Replacements in an antibody Fv against a Chloroflexota GST N-terminal domain-containing protein

The starting design was an antibody Fv modelled against a GST N-terminal domain-containing protein from a Chloroflexota bacterium. All structures and outcomes here were computed, with prediction rather than an assay settling each comparison.

Target sequence: MDNADEAVLYGSDESLESTAMVALLNELGVQFEYRRVDRDPAAMREWEQLDGERVPLLRMGKYAIVHGLDRVKVQQLFGWVGC

Starting design: VH: EVQLVESGGGLVQPGGSLRLSCAASGFTLSSHIMNWVRQAPGKGLEWVGEILKKKKPPTTHYAESVKGRFTISRDDSKNSLYLQMNSLKTEDTAVYYCARVNVIFTDLLDLSENFDPWGQGTTVTVSS VL: DIVMTQTPLSLSVTPGQPASISCKSSQSLLYSTNSYLLNWVLQKPGQSPQRLIYEASNRFSGVPDRFSGSGSGTDFTLKISRVEAEDVGVYYCMQTSEEYTFGQGTKLEIK

A model of the two together, with the target as the first chain:
Amino acid sequence: MDNADEAVLYGSDESLESTAMVALLNELGVQFEYRRVDRDPAAMREWEQLDGERVPLLRMGKYAIVHGLDRVKVQQLFGWVGC
Amino acid sequence: EVQLVESGGGLVQPGGSLRLSCAASGFTLSSHIMNWVRQAPGKGLEWVGEILKKKKPPTTHYAESVKGRFTISRDDSKNSLYLQMNSLKTEDTAVYYCARVNVIFTDLLDLSENFDPWGQGTTVTVSS
Amino acid sequence: DIVMTQTPLSLSVTPGQPASISCKSSQSLLYSTNSYLLNWVLQKPGQSPQRLIYEASNRFSGVPDRFSGSGSGTDFTLKISRVEAEDVGVYYCMQTSEEYTFGQGTKLEIK
């Protein structure tokens, strides 16, 4: 995958779910940019523009948005979900 | 037609208070990040503050020059934005604009922000 | 706060001649891969400001192609290839990388 498939994670330092999402993405080998909504005004505004209600929020392009820590949906986006 | 119309400007003495209004038409104001920007006579544009969308209370941020004195609010039922200005100083003399934040999703997967529309402005004069 | 510095603060140009306006930021405006959070805004005499360019180089709809933006990092330039009478006004650069700040403005006049 190249730059067109880059992921952006919106999170905060005090969010346990944001920390858990970082761990999940690292485990899956996903390249992502982490943006801190509690520290970065541009990140806060972006999160609001994506109708963020909570952190984490994962964005891959404008079509793949995951609200909250949804492990199943993240695995569907970045990996084959086998049985 | 998307429009913003400011009102409530006028002459006020130093230390006084004034409330500006910004009426939105053609869009739902609370679905957008909104800003106040001012322009002193013969000077450039200066950002005053922003109000983010949908939260209660909504998150606001202010320029250091007005922090603690100015408060941004909105009334969803009137589709209107407000700027409460307290402890006014002669330095606050300016035309005040409200502006809507627009977003463009770029090919690089980033959100690009811009202001459109801008209102036509309302004049505040702080003078003894 | 990110300080935006424009030069020159005033330009007087003969119609048909080019114009160039520089904008420098106190820190990089690179937000993502090759995305620079730098806009240009024009305020014509007696009017409200209007958007001109986003992400350093992209014209908004209705902006003539004689306007072009370029730059990266901390150094940005707006060029008008052939100045026309309707181009008079004050040009501002504006960053959206954090709390919004504007340059001081560059007043463009016709000689």
């Amino acid at each position: 995958m190249d730059n067109a498939d880059e992921a952006v994670l919106y999170g905060s330092d005090e969010s346990l779910e944001s920390t858990a999402m970082v761990a999940l993405l690292n485990e899956l080998g996903v390249q992502f940019e982490y943006r801190r909504v509690d520290r970065d005004p541009a990140a806060m505004r972006e999160w609001e523009q994506l109708d963020g209600e909570r952190v984490p929020l994962l964005r891959m392009g404008k079509y793949a948005i995951v609200h909250g820590l949804d492990r199943v949906k993240v695995q569907q986006l970045f990996g084959w979900v086998g049985c | 037609e998307v429009q913003l119309v400011e009102s409530g400007g006028g002459l006020v003495q130093p230390g006084g208070s004034l409330r500006l209004s910004c009426a939105a038409s053609g869009f739902t104001l609370s679905s957008h990040i909104m800003n106040w920007v001012r322009q002193a006579p013969g000077k450039g544009l200066e950002w005053v503050g922003e109000i983010l969308k949908k939260k209660k209370p909504p998150t606001t941020h202010y320029a250091e020059s007005v922090k603690g004195r100015f408060t941004i609010s909105r009334d969803d039922s009137k589709n209107s934005l407000y700027l409460q200005m307290n402890s006014l100083k002669t330095e606050d003399t300016a035309v005040y604009y409200c502006a809507r934040v627009n977003v463009i999703f770029t090919d690089l997967l980033d959100l690009s922000e811009n202001f459109d529309p801008w209102g036509q402005g309302t004049t505040v004069t702080v003078s003894s | 706060d990110i300080v935006m510095t424009q030069t020159p603060l005033s330009l007087s140009v003969t119609p048909g001649q080019p114009a160039s306006i520089s904008c420098k930021s106190s820190q990089s405006l690179l937000y993502s891969t090759n995305s620079y959070l730098l806009n240009w805004v024009l305020q014509k005499p007696g009017q409200s400001p209007q958007r001109l360019i986003y992400e350093a180089s992209n014209r908004f709809s209705g902006v003539p192609d004689r306007f072009s933006g370029s730059g990266s990092g901390t150094d940005f330039t707006l060029k008008i290839s052939r100045v026309e009478a309707e181009d008079v006004g004050v040009y501002y650069c504006m960053q959206t990388s954090e709390e919004y700040t504007f340059g001081q403005g560059t007043k463009l006049e016709i000689k």

Numbering runs sequentially along each chain, not by an antibody scheme. The Fv sat across the target helix from P41 to L50 and reached the neighbouring strands and loops. Target R45 formed salt bridges with heavy-chain E50 and E113, and hydrogen bonds with light-chain Y100 and the backbone of light-chain T96 and E98. In CDR-H2, heavy-chain L52 lay against target M44 and E48, while heavy-chain K53 and K54 paired with target D51. CDR-H3 extended from the helix to target R35 and R59, and light-chain Y31 rested on target R35, A42 and E46. This design served as the first running best.

1. Light-chain E99→H appeared to improve predicted binding to the target. The CDR-L3 glutamate had only grazed target P41 and R45, whereas histidine settled against P41. A flat ring probably suited the nonpolar face of proline better than a carboxylate did. The backbone hydrogen bond from light-chain E98 to target R45 was lost, but the mutant became the running best.

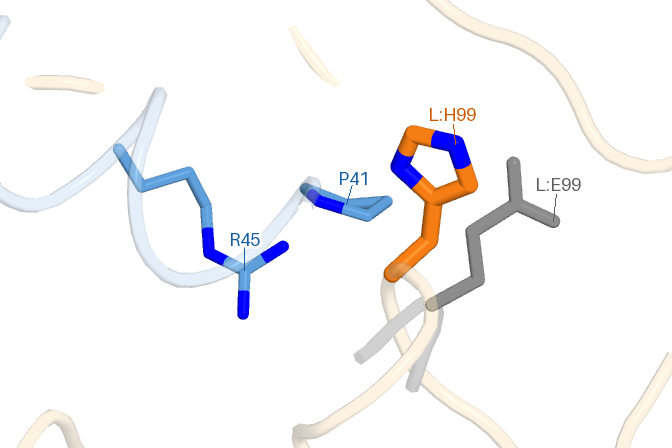
Light-chain E99→H beside target P41 and R45, with the old side chain in gray, the new one in orange and target residues in blue. In every panel, a dashed line is a polar contact in that particular model; the text counts only contacts that most of the models share.

2. When introduced into the running best, light-chain Y100→D was predicted to impair binding severely. The CDR-L3 tyrosine had both lain against target R45 and hydrogen-bonded to it, while the aspartate could not be placed reliably. An opposite charge on so short a side chain seemed a poor substitute for the ring's surface and the hydroxyl's reach.

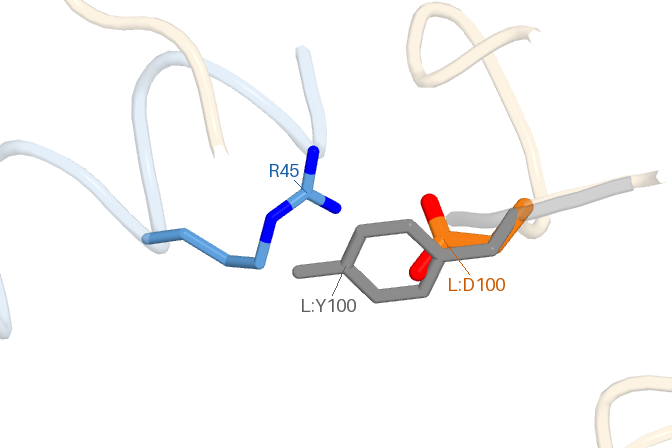
Light-chain Y100→D near target R45, with the mutant laid onto the earlier design's pose.

3. Predicted binding for heavy-chain L109→I was likely equal to that of the running best. In CDR-H3, leucine had touched target E6 and made a backbone hydrogen bond to target R59. Isoleucine kept these, adding contact with target V8 and E33 and a backbone bond to target R35. The extra contacts brought no evident advantage, so leucine stayed.

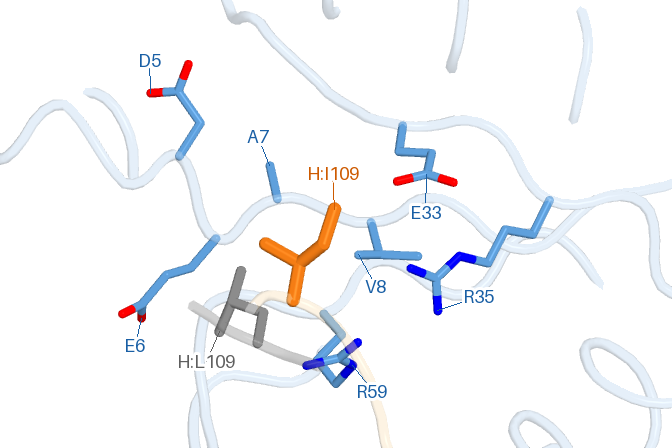
Heavy-chain L109→I among target E6, V8, E33, R35 and R59.

4. Benchmarked against the running best, the heavy-chain D107→L mutant ranked about equally for predicted binding. Neither residue made lasting contact with the target from this CDR-H3 position, which probably explained why trading a charge for a hydrophobic group mattered so little. Aspartate was retained.

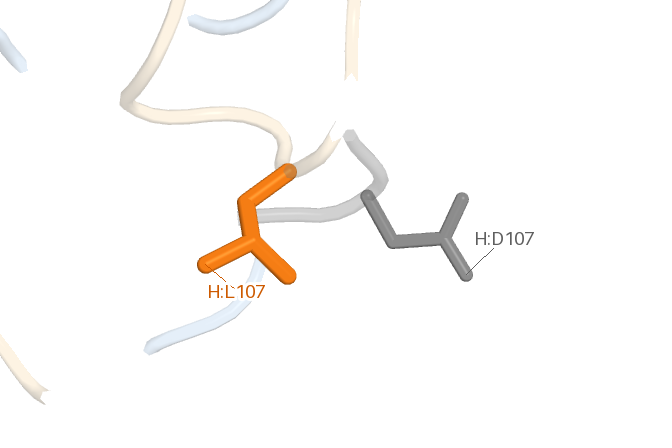
Heavy-chain D107→L, with no target residue close enough to be drawn.

5. With light-chain S97→A, predicted binding held steady. Serine and alanine alike only brushed target D40, P41 and A42 from CDR-L3. The serine hydroxyl therefore seemed to contribute little at the start of the helix, and the replacement was not carried forward.

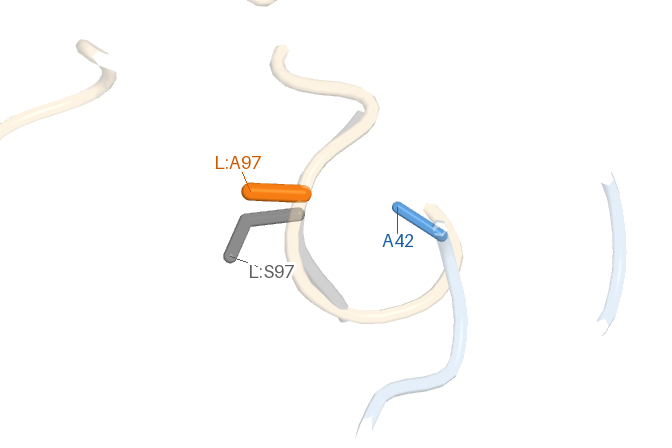
Light-chain S97→A beside target A42.

6. Light-chain T96→W appeared to impair predicted binding. The CDR-L3 threonine had hydrogen-bonded to target R45 through its backbone, and the tryptophan's position was uncertain. Even a backbone bond depends on the side chain fitting its surroundings, so the bulky indole may have disturbed the loop. Threonine stayed.

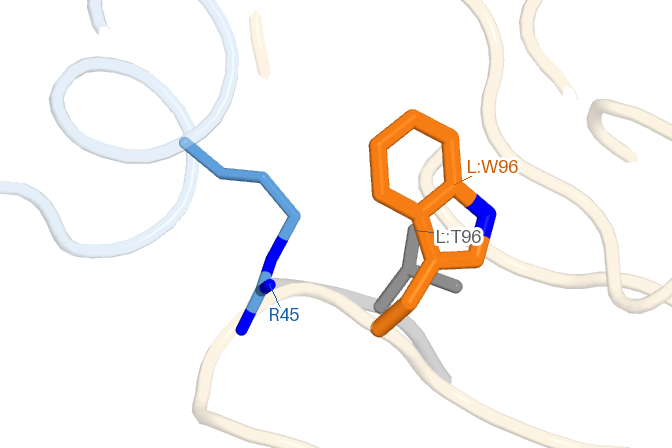
Light-chain T96→W near target R45.

7. When placed in the running best, light-chain Y100→L weakened computed binding. Leucine had no dependable placement where tyrosine had packed against target R45 and hydrogen-bonded to it. It offered hydrophobic bulk without an aromatic face or a hydroxyl, which suggested that bulk alone did not satisfy this arginine.

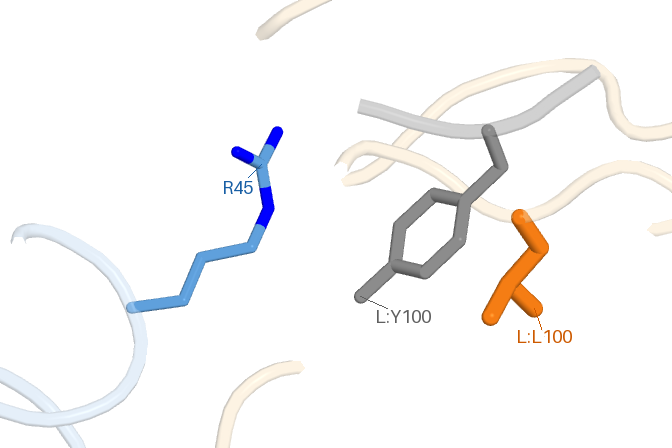
Light-chain Y100→L near target R45.

8. Modelled binding for heavy-chain D110→N was likely better than that of the running best. The CDR-H3 aspartate had formed a salt bridge with target R35 in the starting design, but in the running best it only skimmed target R35 and R59. Asparagine made a hydrogen bond to target R35. A well-placed neutral amide may have been worth more than a loosely paired charge, which is costly to strip of water. The replacement was carried forward.

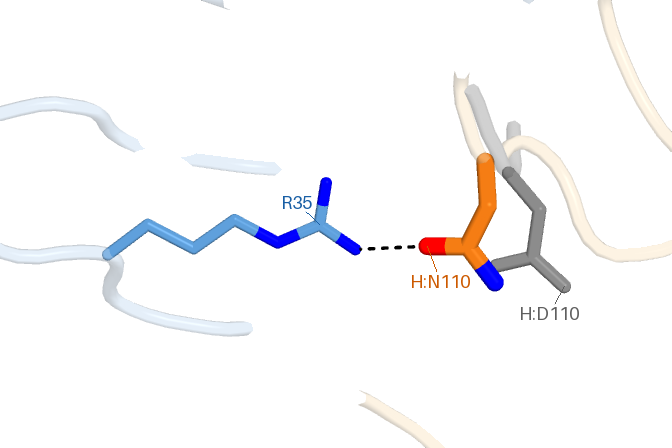
Heavy-chain D110→N beside target R35.

9. Compared with the running best, the light-chain S32→Q mutant ranked lower for predicted binding. The small CDR-L1 serine had scarcely reached target E33 and R35, and glutamine pressed against both strand residues. The added contact did not itself explain the decline, though the site may have had little room for a longer side chain.

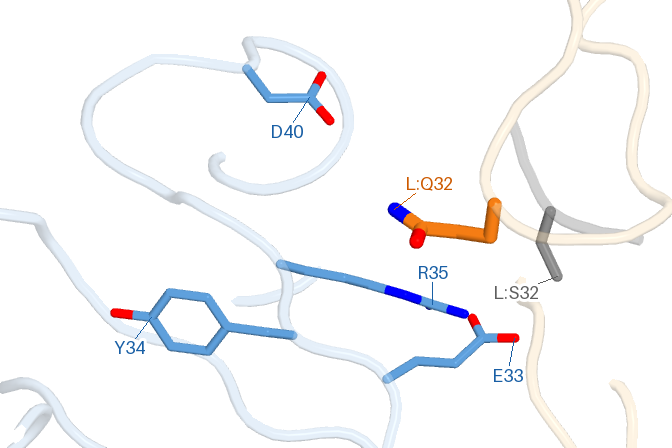
Light-chain S32→Q with target E33, Y34, R35 and D40.

10. For light-chain Y100→S, the prediction was that binding deteriorated sharply. Serine made no stable target contact, giving up the tyrosine's packing and hydrogen bond at target R45. Heavy-chain I33 also came away from that arginine, and heavy-chain L52 from target M44 and E48. Heavy-chain E50 gained a salt bridge to target R45, heavy-chain K53 a bond to the backbone of target Q49, and heavy-chain L109 contact with target V8, without making up the loss. The tyrosine may thus have helped seat the whole Fv on the helix.

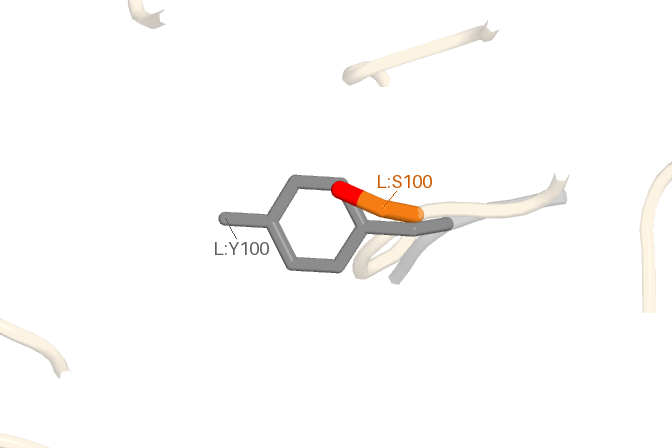
Light-chain Y100→S, with the old binder laid onto the new pose and no target residue close enough to be drawn.

11. Light-chain S32→K appeared to weaken modelled binding. Unlike serine, lysine lay firmly against target E33 and R35, forming a salt bridge with the glutamate but bringing positive charge close to the arginine. Heavy-chain L52 lost target M44, and heavy-chain K53 and K54 lost their backbone bonds to target E48, although new heavy-chain polar contacts formed with target R45 and Q49. Added size, as with glutamine, was a plausible cause, perhaps compounded by repulsion.

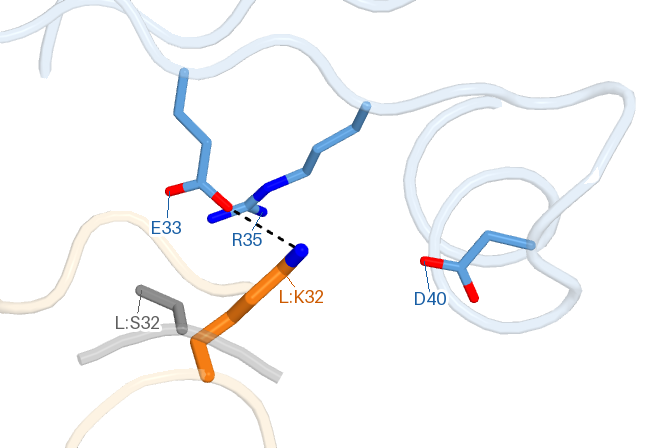
Light-chain S32→K with target E33, R35 and D40.

12. When introduced into the running best, heavy-chain E50→W had no clear effect on predicted binding. The CDR-H2 glutamate was by then only in marginal contact with target R45, and tryptophan rested against that arginine. An indole can pair well with a guanidinium group, but any gain may have been offset by losing the nearby negative charge. Glutamate was kept.

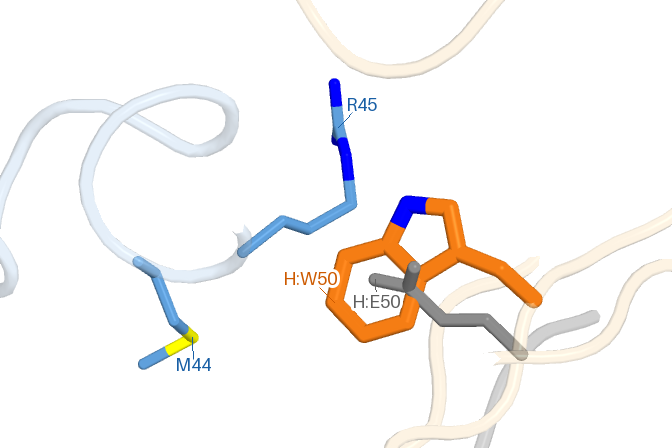
Heavy-chain E50→W beside target M44 and R45.

13. Computed binding for heavy-chain E113→P was likely worse than that of the running best. Proline preserved this CDR-H3 position's packing against target R45 but removed the salt bridge. A new backbone hydrogen bond from heavy-chain L111 to target E46 did not compensate. The missing charge pair was the simplest explanation, though proline's constraint on the loop could also have contributed.

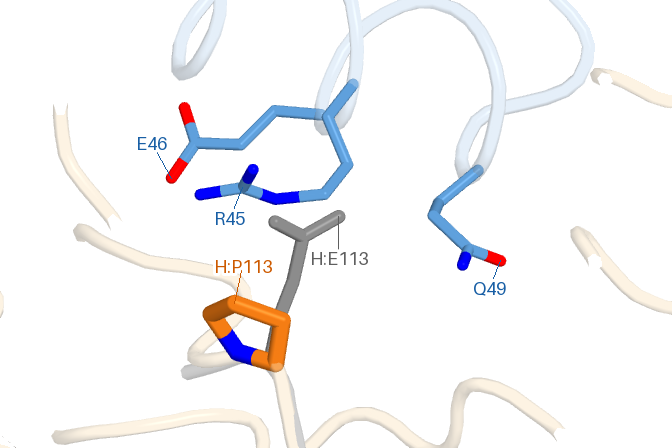
Heavy-chain E113→P with target R45, E46 and Q49.

14. Set against the running best, the light-chain S32→W mutant ranked lower for computed binding. Tryptophan leaned on target E33 and R35, which serine had hardly touched, and heavy-chain K53 gained a hydrogen bond to target Q49. Amide, basic and aromatic side chains had now all fallen short here, pointing to size as the likely shared problem.

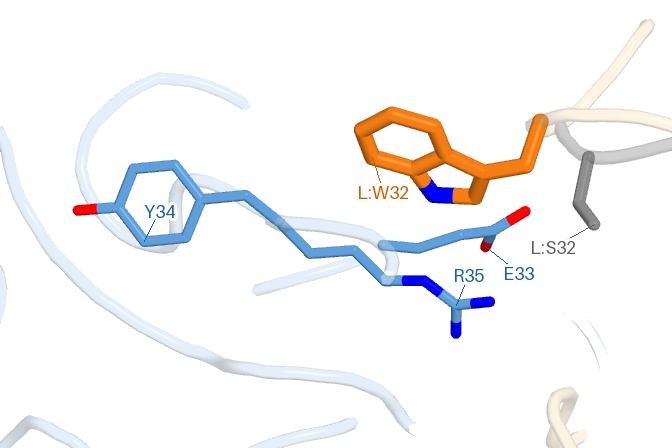
Light-chain S32→W with target E33, Y34 and R35.

15. With light-chain Y100→E, expected binding deteriorated. Glutamate exchanged the tyrosine's packing and hydrogen bond for a salt bridge with target R45. Heavy-chain E50 and K55 gained salt bridges to target R45 and E48 respectively, and heavy-chain K53 bonded to the backbone of target Q49. However, CDR-H2 lost its packing on target M44 and its backbone bonds to target E48. Glutamate and leucine cost less than aspartate and serine, perhaps because they filled more of the tyrosine's space.

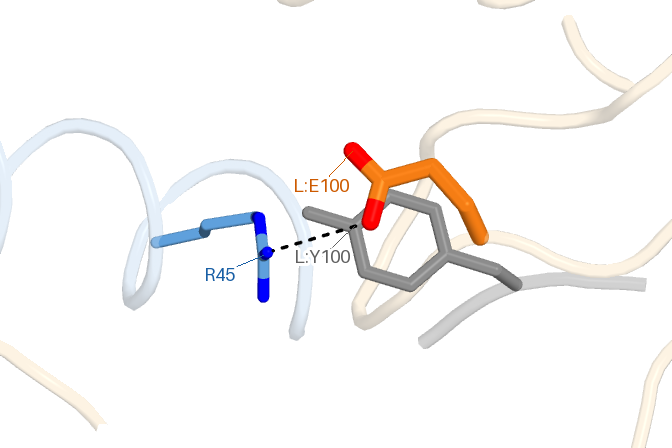
Light-chain Y100→E near target R45, with the old binder laid onto the new pose.

16. Light-chain S97→L appeared to strengthen predicted binding. Like serine, leucine made only glancing contact with target P41 and A42, and it no longer brushed target D40. Elsewhere, heavy-chain E113 gained a hydrogen bond to target Q49. The local contacts did not explain the gain; since alanine had been neutral, the larger side chain may have acted indirectly on how the loops sat. This mutant became the running best.

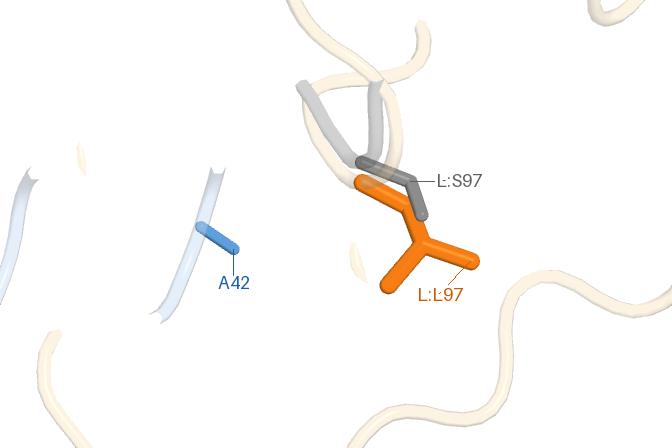
Light-chain S97→L beside target A42.

17. When added to the running best, light-chain S35→R was predicted to improve binding. The CDR-L1 serine had made no persistent contact, and the arginine came close to the target's own R35, a normally unfavorable meeting of like charges. Heavy-chain K53 traded its salt bridge with target D51 for a hydrogen bond to target Q49. Heavy-chain L109 gained packing against target A7 and M60 but lost a backbone bond to target R35, and heavy-chain L108 left target E6. Any benefit may have come from these shifts, since the arginine's own contact did not account for it. The replacement was kept.

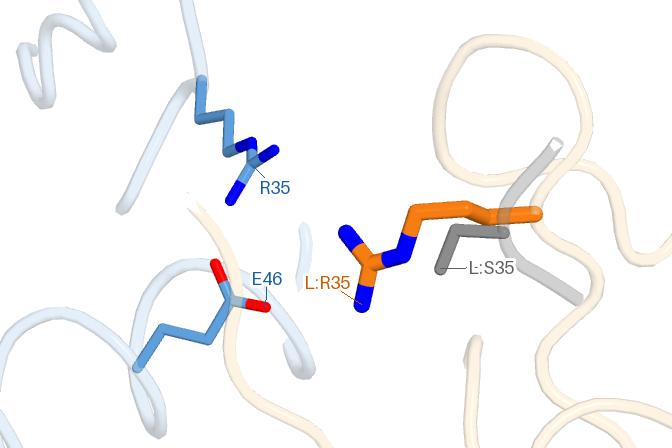
Light-chain S35→R near target R35 and E46.

18. Predicted binding for light-chain H99→D was likely worse than that of the running best. Histidine had rested on target P41, whereas aspartate only skirted target P41 and R45, much as the original glutamate had. Light-chain E98 recovered its backbone bond to target R45, and heavy-chain K53 switched from target Q49 back to D51. Both acids thus ranked below histidine, supporting the idea that contact with the proline mattered more than that backbone bond. Histidine stayed.

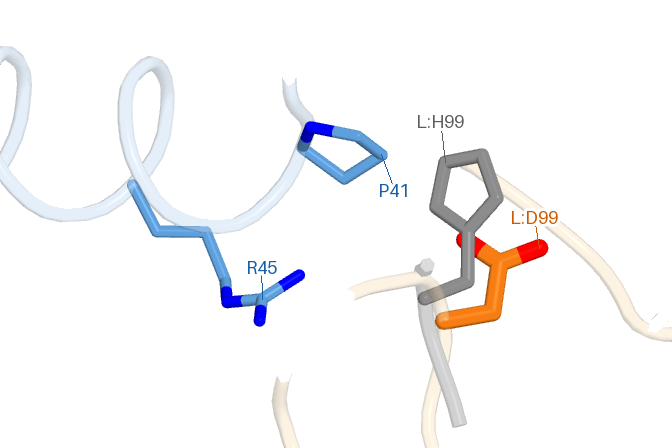
Light-chain H99→D beside target P41 and R45.

The best design overall was mutant 17, which combined heavy-chain D110→N with light-chain S35→R/S97→L/E99→H. It ranked far above the starting design for predicted binding, and its interface was modelled with moderate confidence.

Final design: VH: EVQLVESGGGLVQPGGSLRLSCAASGFTLSSHIMNWVRQAPGKGLEWVGEILKKKKPPTTHYAESVKGRFTISRDDSKNSLYLQMNSLKTEDTAVYYCARVNVIFTDLLNLSENFDPWGQGTTVTVSS VL: DIVMTQTPLSLSVTPGQPASISCKSSQSLLYSTNRYLLNWVLQKPGQSPQRLIYEASNRFSGVPDRFSGSGSGTDFTLKISRVEAEDVGVYYCMQTLEHYTFGQGTKLEIK

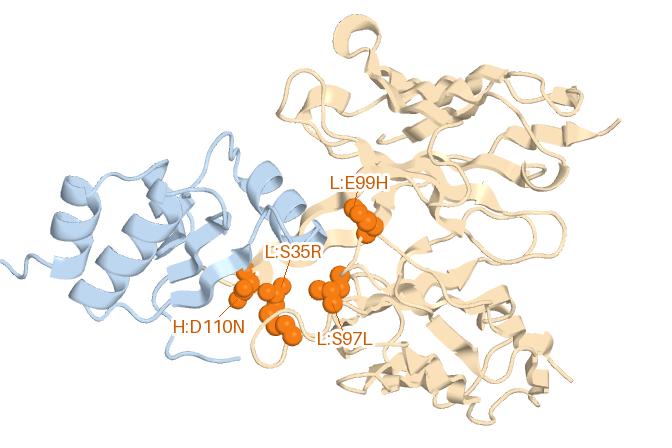
The whole final complex, with the target in pale blue, the binder in pale orange and side chains that differ from the start as orange spheres.

Above all, the predictions favored a binder that surrounded target R45. This took a tyrosine at light-chain 100 for packing and hydrogen bonding, a glutamate at heavy-chain 113 for the salt bridge, and a compact threonine at light-chain 96 for its backbone bond. Around that centre, they favored histidine at light-chain 99 against target P41 and a neutral amide at heavy-chain 110 facing target R35. Leucine at light-chain 97 and arginine at light-chain 35 were also preferred, for less certain reasons that may not transfer to another binder.

The rest of the final interface included hydrophobic or aromatic packing on the helix by heavy-chain I33, L52, V103 and L111 and light-chain Y31, along with salt bridges from heavy-chain K54 to target D51 and E53. None of these was varied, so their roles rested on the modelled contacts alone. Heavy-chain 50, 107 and 109 each tolerated the one replacement tried.

The predictions disfavored every replacement tried for light-chain Y100, especially the short ones, as well as larger side chains at light-chain 32, tryptophan at light-chain 96, acids at light-chain 99 and proline at heavy-chain 113. On this target, an added contact or salt bridge was not enough to raise predicted binding, and the favored designs preserved the packing around R45 and along its helix.